How does a small protein get a grip on a surface that is partly oily and partly charged? The target is a bacterial acetyltransferase, and the site spans strands and helices where hydrocarbon side chains lie among acids, amides and arginines. A binder has to cover the nonpolar parts while leaving the polar groups with either a partner or access to water.

Target sequence: MNEVRDNRAEQEFTLEVDGERAVAAYQLYGDEIVFTHTVVPPAIEGRGVGSRLIRVALDSARDRGLKVLPQCPFVADFIRKHPGYRDLVG

Starting minibinder, 89 residues: GERRRKIERLLREAKRIAEAKIDELERRGASPREMRRMRRNLRYSVRDNRYLDSPESVELFFRGYKRIMGSELSEEDRRYLERLVREVR

All structures and binding effects here are computed estimates that only experiments could confirm. Each variant is made from, and compared with, the best design so far, called the incumbent. Edits always refer to binder residues.

## R40A

Does helix 2 need R40, which rests against the target's H37, or will alanine do? Predicted affinity is essentially unchanged, and the starting design remains the incumbent. A40 hardly reaches H37, which suggests that the arginine's contact contributes little.

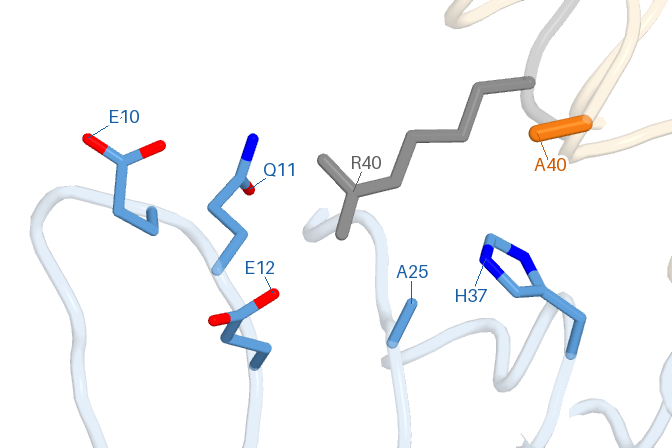
R40A near target residues E10, Q11 and H37, with the old side chain gray, the new one orange and the target's residues blue. Each close-up shows one of several predicted models, with close polar atoms joined by dashes; the discussion ignores those that don't recur across predictions.

## G64V

G64 in helix 3 only grazes the target's V34, L69 and Q71. What happens when it becomes valine? Predicted binding is weaker, and the model finds no reliable placement for the binder. A branched side chain may not fit where the helix passes so close to the target.

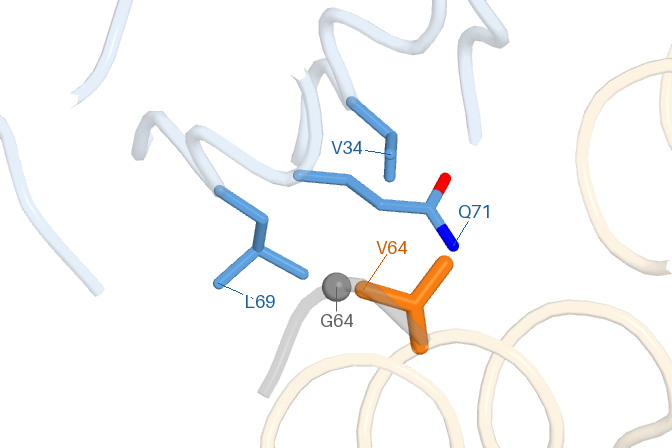
G64V beside target residues V34, L69 and Q71.

## S45K and R67L

S45 in helix 2 touches the target's Q71, while R67 in helix 3 lies on target residues Y29 and V34 and forms a salt bridge with E32. How do lysine at 45 and leucine at 67 fare? The pair is disfavored by the calculation. No dependable bound structure emerges, so crowding near Q71 and loss of the salt bridge are only possible explanations.

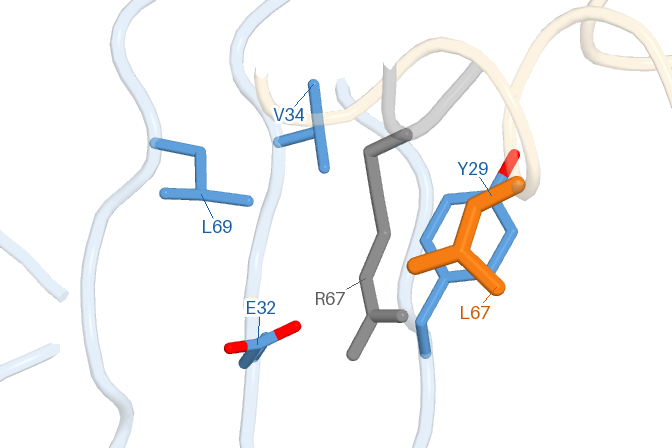
R67L, overlaid on the earlier design's pose, with target residues Y29, E32, V34 and L69.

## D48I and I68F

Loop residue D48 brushes the target's P73, and I68 in helix 3 sits against its V34, T36 and Q71. What do D48I and I68F do together? Predicted affinity decreases, and the binder's position becomes uncertain. The phenyl ring might be too bulky, or the loop might need its aspartate, but the two effects cannot be separated.

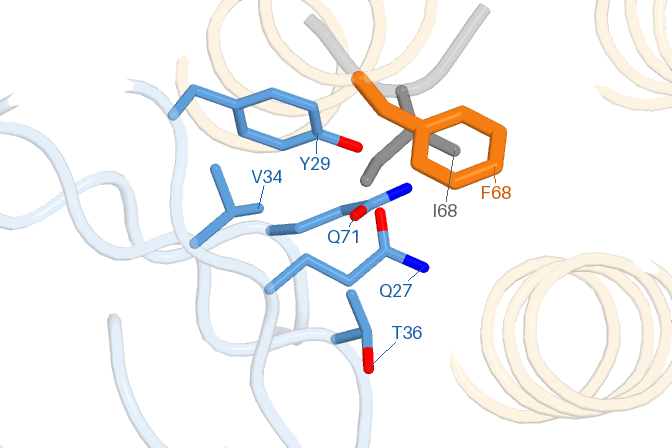
I68F among target residues Y29, V34, T36 and Q71.

## Y44E and L60W

Y44 in helix 2 leans on the target's H37, and L60 in helix 3 contacts its V89. What follows from glutamate at 44 and tryptophan at 60? Predicted affinity increases greatly, and both edits pass into a new incumbent.

W60 keeps V89 and also reaches the target's P70, A76, I79, R80 and R86. E44 still meets H37, although the binder's R40 no longer does, and the binder's E56 gains a salt bridge to R86. The broad indole ring plausibly covers nonpolar surface that leucine cannot span, including the hydrocarbon stems of the target's arginines. Because the edits arrive together, neither can be given the credit alone.

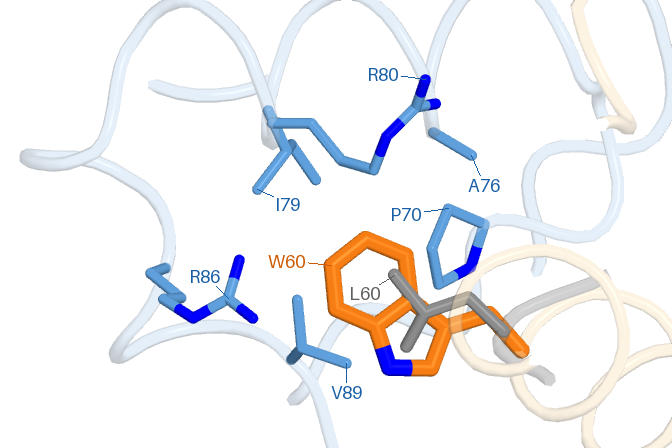
L60W with target residues P70, A76, I79, R80, R86 and V89.

## R37Y

Can tyrosine stand in for R37, a helix 2 residue that hydrogen-bonds to the backbone of the target's E10? Predicted binding is much weaker, so arginine stays. Y37 keeps that bond and adds contact with the target's Q27, while binder residues R40 and N41 regain a contact with H37 and a hydrogen bond to T36, respectively. These gains do not explain the decline.

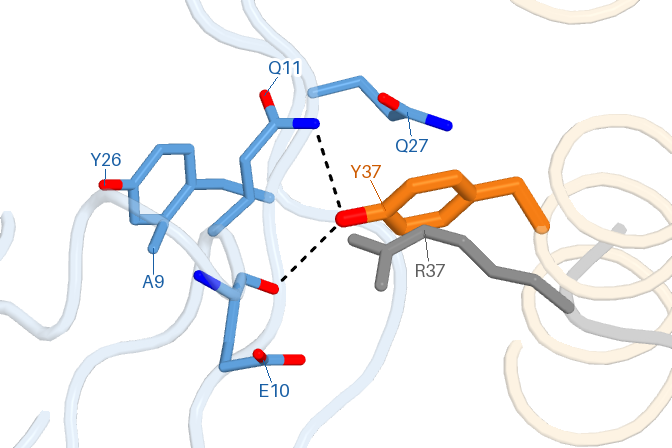
R37Y near target residues E10, Q11 and Q27.

## N41A and D53G

N41 in helix 2 rests on the target's T36, and loop residue D53 forms a salt bridge with its R80. What if they shrink to alanine and glycine? The calculation strongly disfavors the variant and gives no trustworthy bound arrangement. Glycine cannot form the salt bridge and may loosen the loop, though removing the asparagine's amide could also matter.

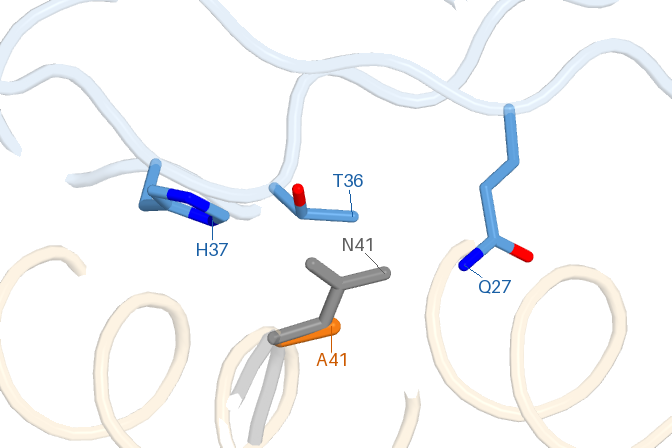
N41A, overlaid on the earlier design's pose, with target residues Q27, T36 and H37.

## F61M

F61 in helix 3 lies against the target's Q71. How does methionine compare? Predicted binding is stronger, and F61M joins the incumbent. M61 also meets Q71, while the binder's S45 loses both its packing and its hydrogen bond there. The contacts offer no clear reason for the gain, but a flexible chain may fit around the glutamine more easily than a rigid ring.

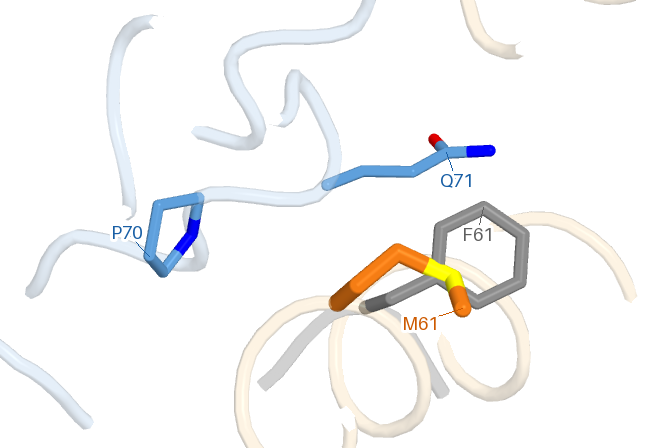
F61M beside target residues P70 and Q71.

## I68V

I68 now touches the target's Y29 and V34. Does it matter if valine makes it one carbon smaller? Predicted affinity holds about level, and the incumbent keeps isoleucine. V68 retains V34 but lets go of Y29, and the binder's S54 picks up contact with the target's R80. The position seems to tolerate a small trim.

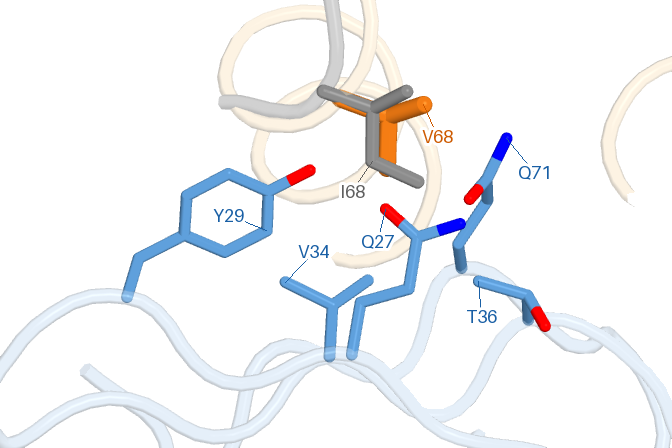
I68V with target residues Q27, Y29, V34 and T36.

## S57Y and W60Y

In helix 3, S57 skims the target's A76 and R80, while W60 spreads over its P70, A76, I79, R80, R86 and V89. What if both become tyrosine? Predicted affinity decreases sharply.

Y60 holds only P70, A76 and V89. Y57 contacts the target's A76, D77 and R80 and hydrogen-bonds to R80. Among other shifts, the binder's D53 loses its salt bridge to R80, and its Y51 leaves the target's F74. The smaller ring at 60 may cover too little, and the larger side chain at 57 may displace the neighboring loop.

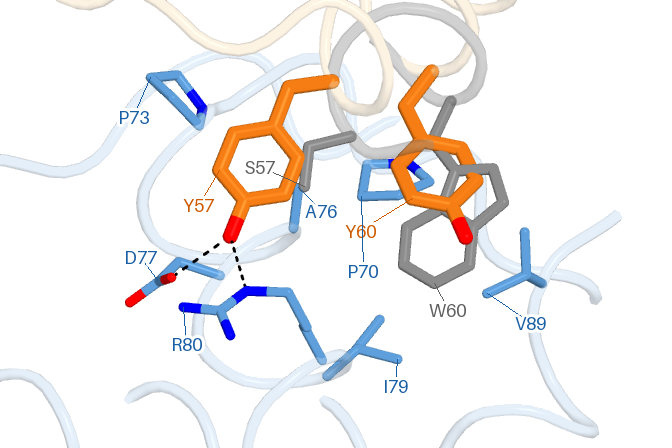
W60Y and S57Y with target residues P70, A76, D77, I79, R80 and V89.

## K21R

K21 in helix 1 has no lasting contact with the target. Does arginine there make a difference? The calculation shows no real preference, and the incumbent stands. R21 makes no persistent contact either, as might be expected of a swap that preserves charge away from the interface.

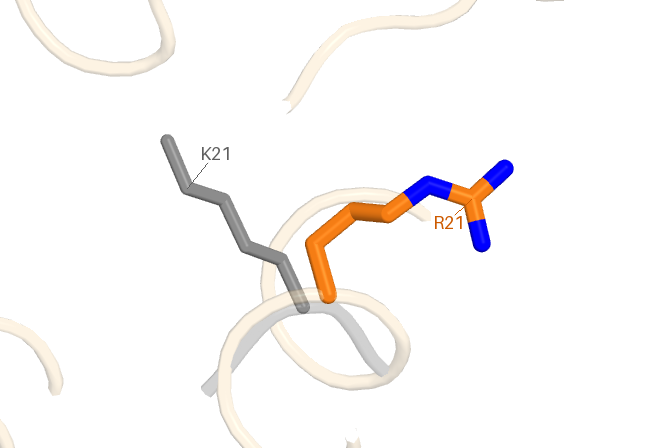
K21R, with no target residue near enough to be drawn.

## R67K and I68V

R67 stretches across the target's Y29, V34 and L69 and pairs with E32, while I68 shares Y29 and V34. How does R67K combine with I68V? Predicted binding is about as strong as before, and neither edit is adopted. K67 preserves the packing and the salt bridge, and V68 again gives up Y29. Lysine apparently supplies what arginine does here, a hydrocarbon stem with a positive tip.

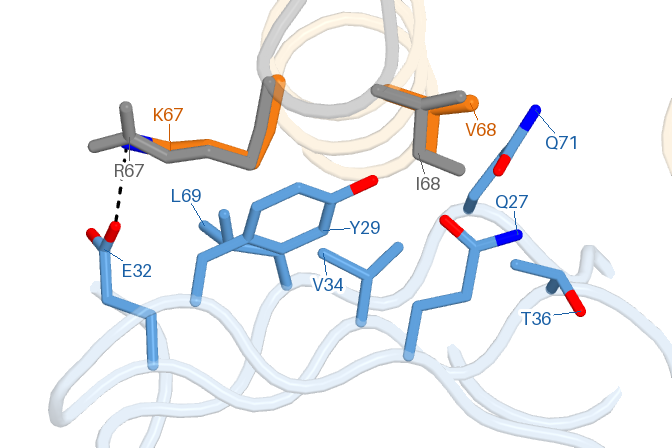
R67K and I68V with target residues Y29, E32, V34 and L69.

## M61F and R63K

M61 contacts the target's Q71, and R63 in helix 3 hydrogen-bonds to the backbone of its G90. What comes of restoring phenylalanine at 61 and putting lysine at 63? This pair is heavily disfavored by the calculation. F61 still meets Q71, and K63 keeps the hydrogen bond while settling against the target's L69 and G90, so the contacts leave the result unexplained. Undoing F61M probably accounts for part of it.

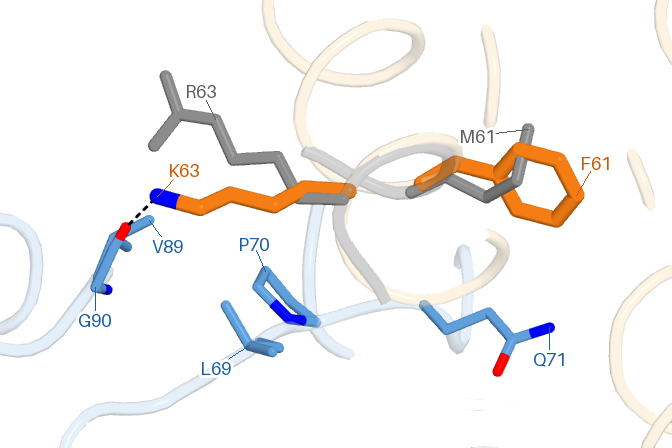
R63K and M61F with target residues L69, Q71, V89 and G90.

## E44L and L52M

E44 sits against the target's H37, and loop residue L52 against its P73. What is the effect of E44L with L52M? Predicted affinity decreases, although both new side chains keep the same partners. Glutamate may suit the polar histidine better than leucine does, or methionine may fit the proline less well.

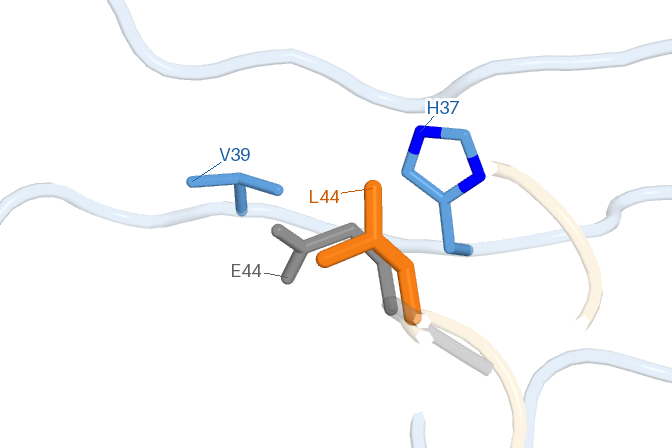
E44L beside target residues H37 and V39.

## R67L

What does leucine alone do in place of R67, which covers the target's Y29, V34 and L69 and bridges to E32? Predicted binding is far weaker. L67 touches all of these residues but cannot form the salt bridge. Since lysine is tolerated, the likely cost is leaving E32 beside a nonpolar group with no countercharge.

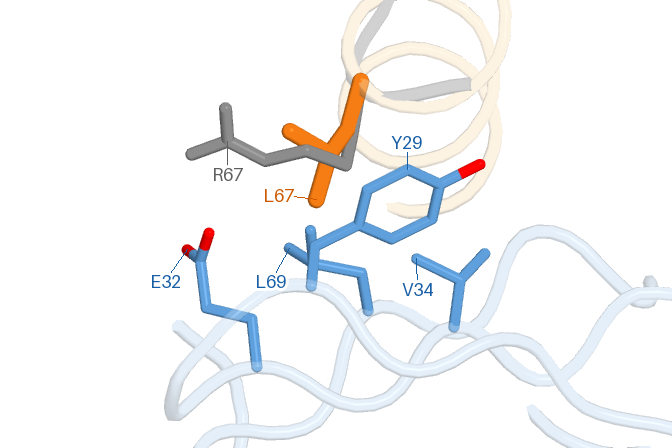
R67L with target residues Y29, E32, V34 and L69.

## S57T and R63I

S57 lies just within reach of the target's A76 and R80, and R63 bonds to the backbone of its G90. How do threonine at 57 and isoleucine at 63 perform? Predicted affinity decreases steeply, and the incumbent is retained. T57 rests on the target's A76 and D77, while I63 loses the hydrogen bond and scarcely reaches L69 or G90. That lost bond is a plausible cause, though this pair alone cannot establish it.

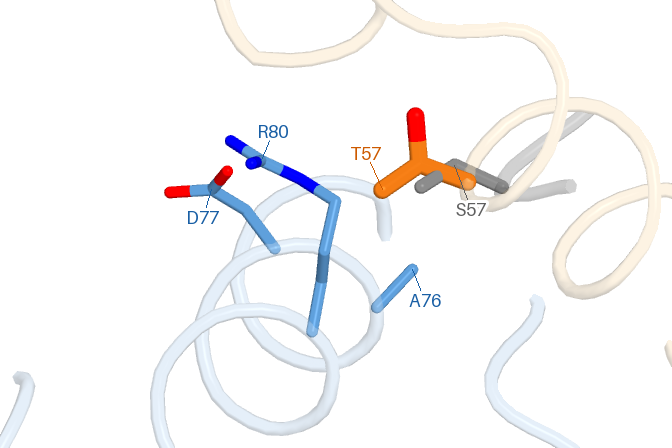
S57T with target residues A76, D77 and R80.

## S57T

What if S57, with its faint contact to the target's A76 and R80, becomes threonine while R63 stays? The edit is favored by the calculation and enters the incumbent. T57 now sits against both residues, and the binder's I68 gains contact with the target's Q27. The added methyl group probably fills a small gap. This also points to R63I as the liability in the previous pair.

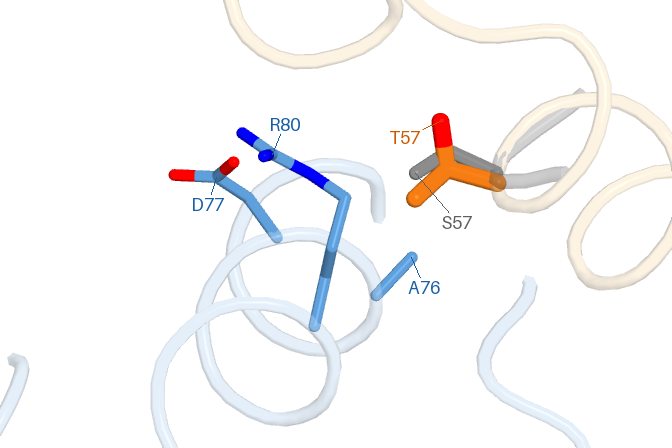
S57T beside target residues A76, D77 and R80.

## N41Y

In the incumbent, N41 lies against the target's H37. How does tyrosine behave there? Predicted binding is much weaker. Y41 contacts the target's Q71 instead, and the binder's I68 loses target residues Q27 and Y29 as its R37 engages them. The large ring seems to alter how the helices sit on the target's strands.

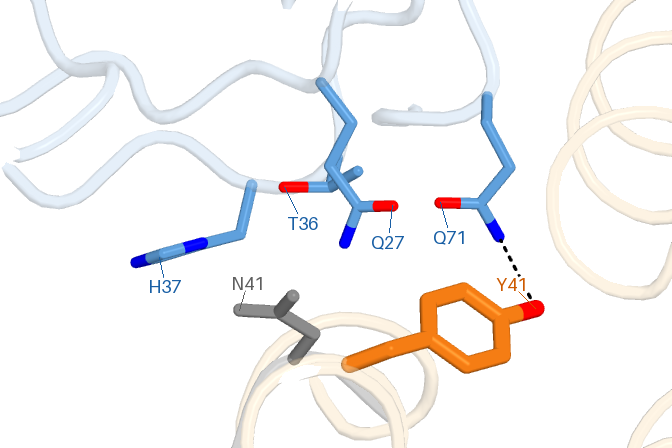
N41Y with target residues Q27, T36, H37 and Q71.

## R67I

Can isoleucine take over from R67, still lying on the target's Y29, V34 and L69 and paired with E32? The calculation strongly disfavors it. I67 keeps the nonpolar contacts and the binder's N41 gains a hydrogen bond to the target's H37, but the salt bridge disappears. As with leucine, the missing charge is the likeliest reason.

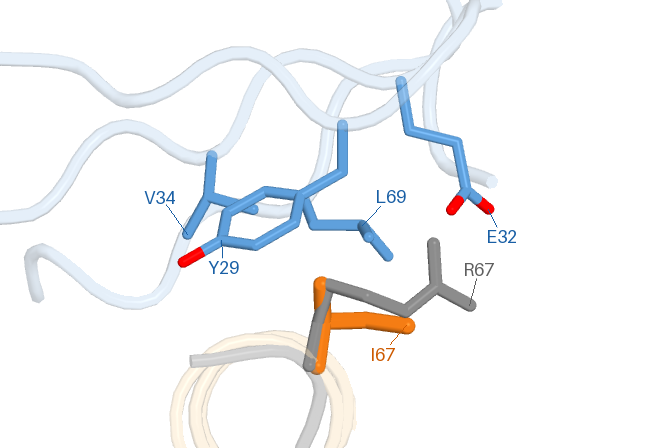
R67I with target residues Y29, E32, V34 and L69.

## What does this target want from a binder?

The best design overall carries Y44E, S57T, L60W and F61M. Its predicted binding is much stronger than that of the starting design, and its interface is modelled with confidence.

Final sequence: GERRRKIERLLREAKRIAEAKIDELERRGASPREMRRMRRNLRESVRDNRYLDSPETVEWMFRGYKRIMGSELSEEDRRYLERLVREVR

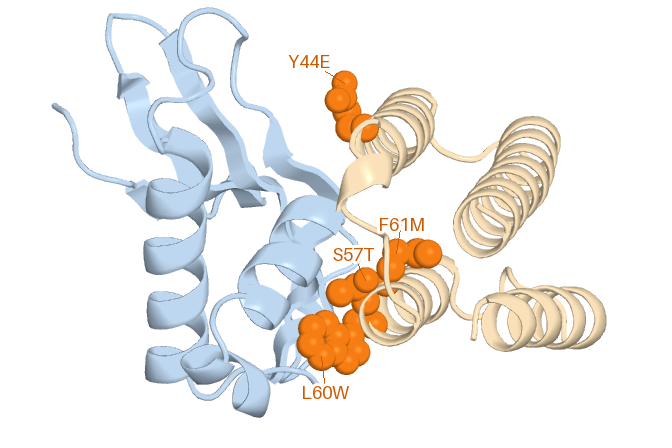
The whole final complex, with the target pale blue, the binder pale orange and the side chains that differ from the start as orange spheres.

The predictions favor an interface carried largely by the binder's helix 3. Tryptophan at 60 spans the target patch around P70, A76, I79 and V89, although its contribution is never isolated. Single edits support threonine at 57, against the target's A76 and R80, and methionine at 61, against Q71. Position 67 calls for a long, positive side chain, arginine or lysine, that covers the target's Y29, V34 and L69 while pairing with E32. Arginine appears preferable at 63, where it bonds to the target's backbone at G90, and either isoleucine or valine serves at 68.

Outside that helix, the favored design places the polar N41 and E44 against the target's H37, lays Y51 and L52 over its P73, and keeps R37. Binder residues D53 and E56 form salt bridges with the target's R80 and R86, respectively.

The predictions argue against a nonpolar residue at 67, valine in place of G64, and tyrosine at 37 or 41. They also show that extra contacts are no guarantee of improvement: added bulk appears to help only where the surface has room for it and the nearby charges keep their partners.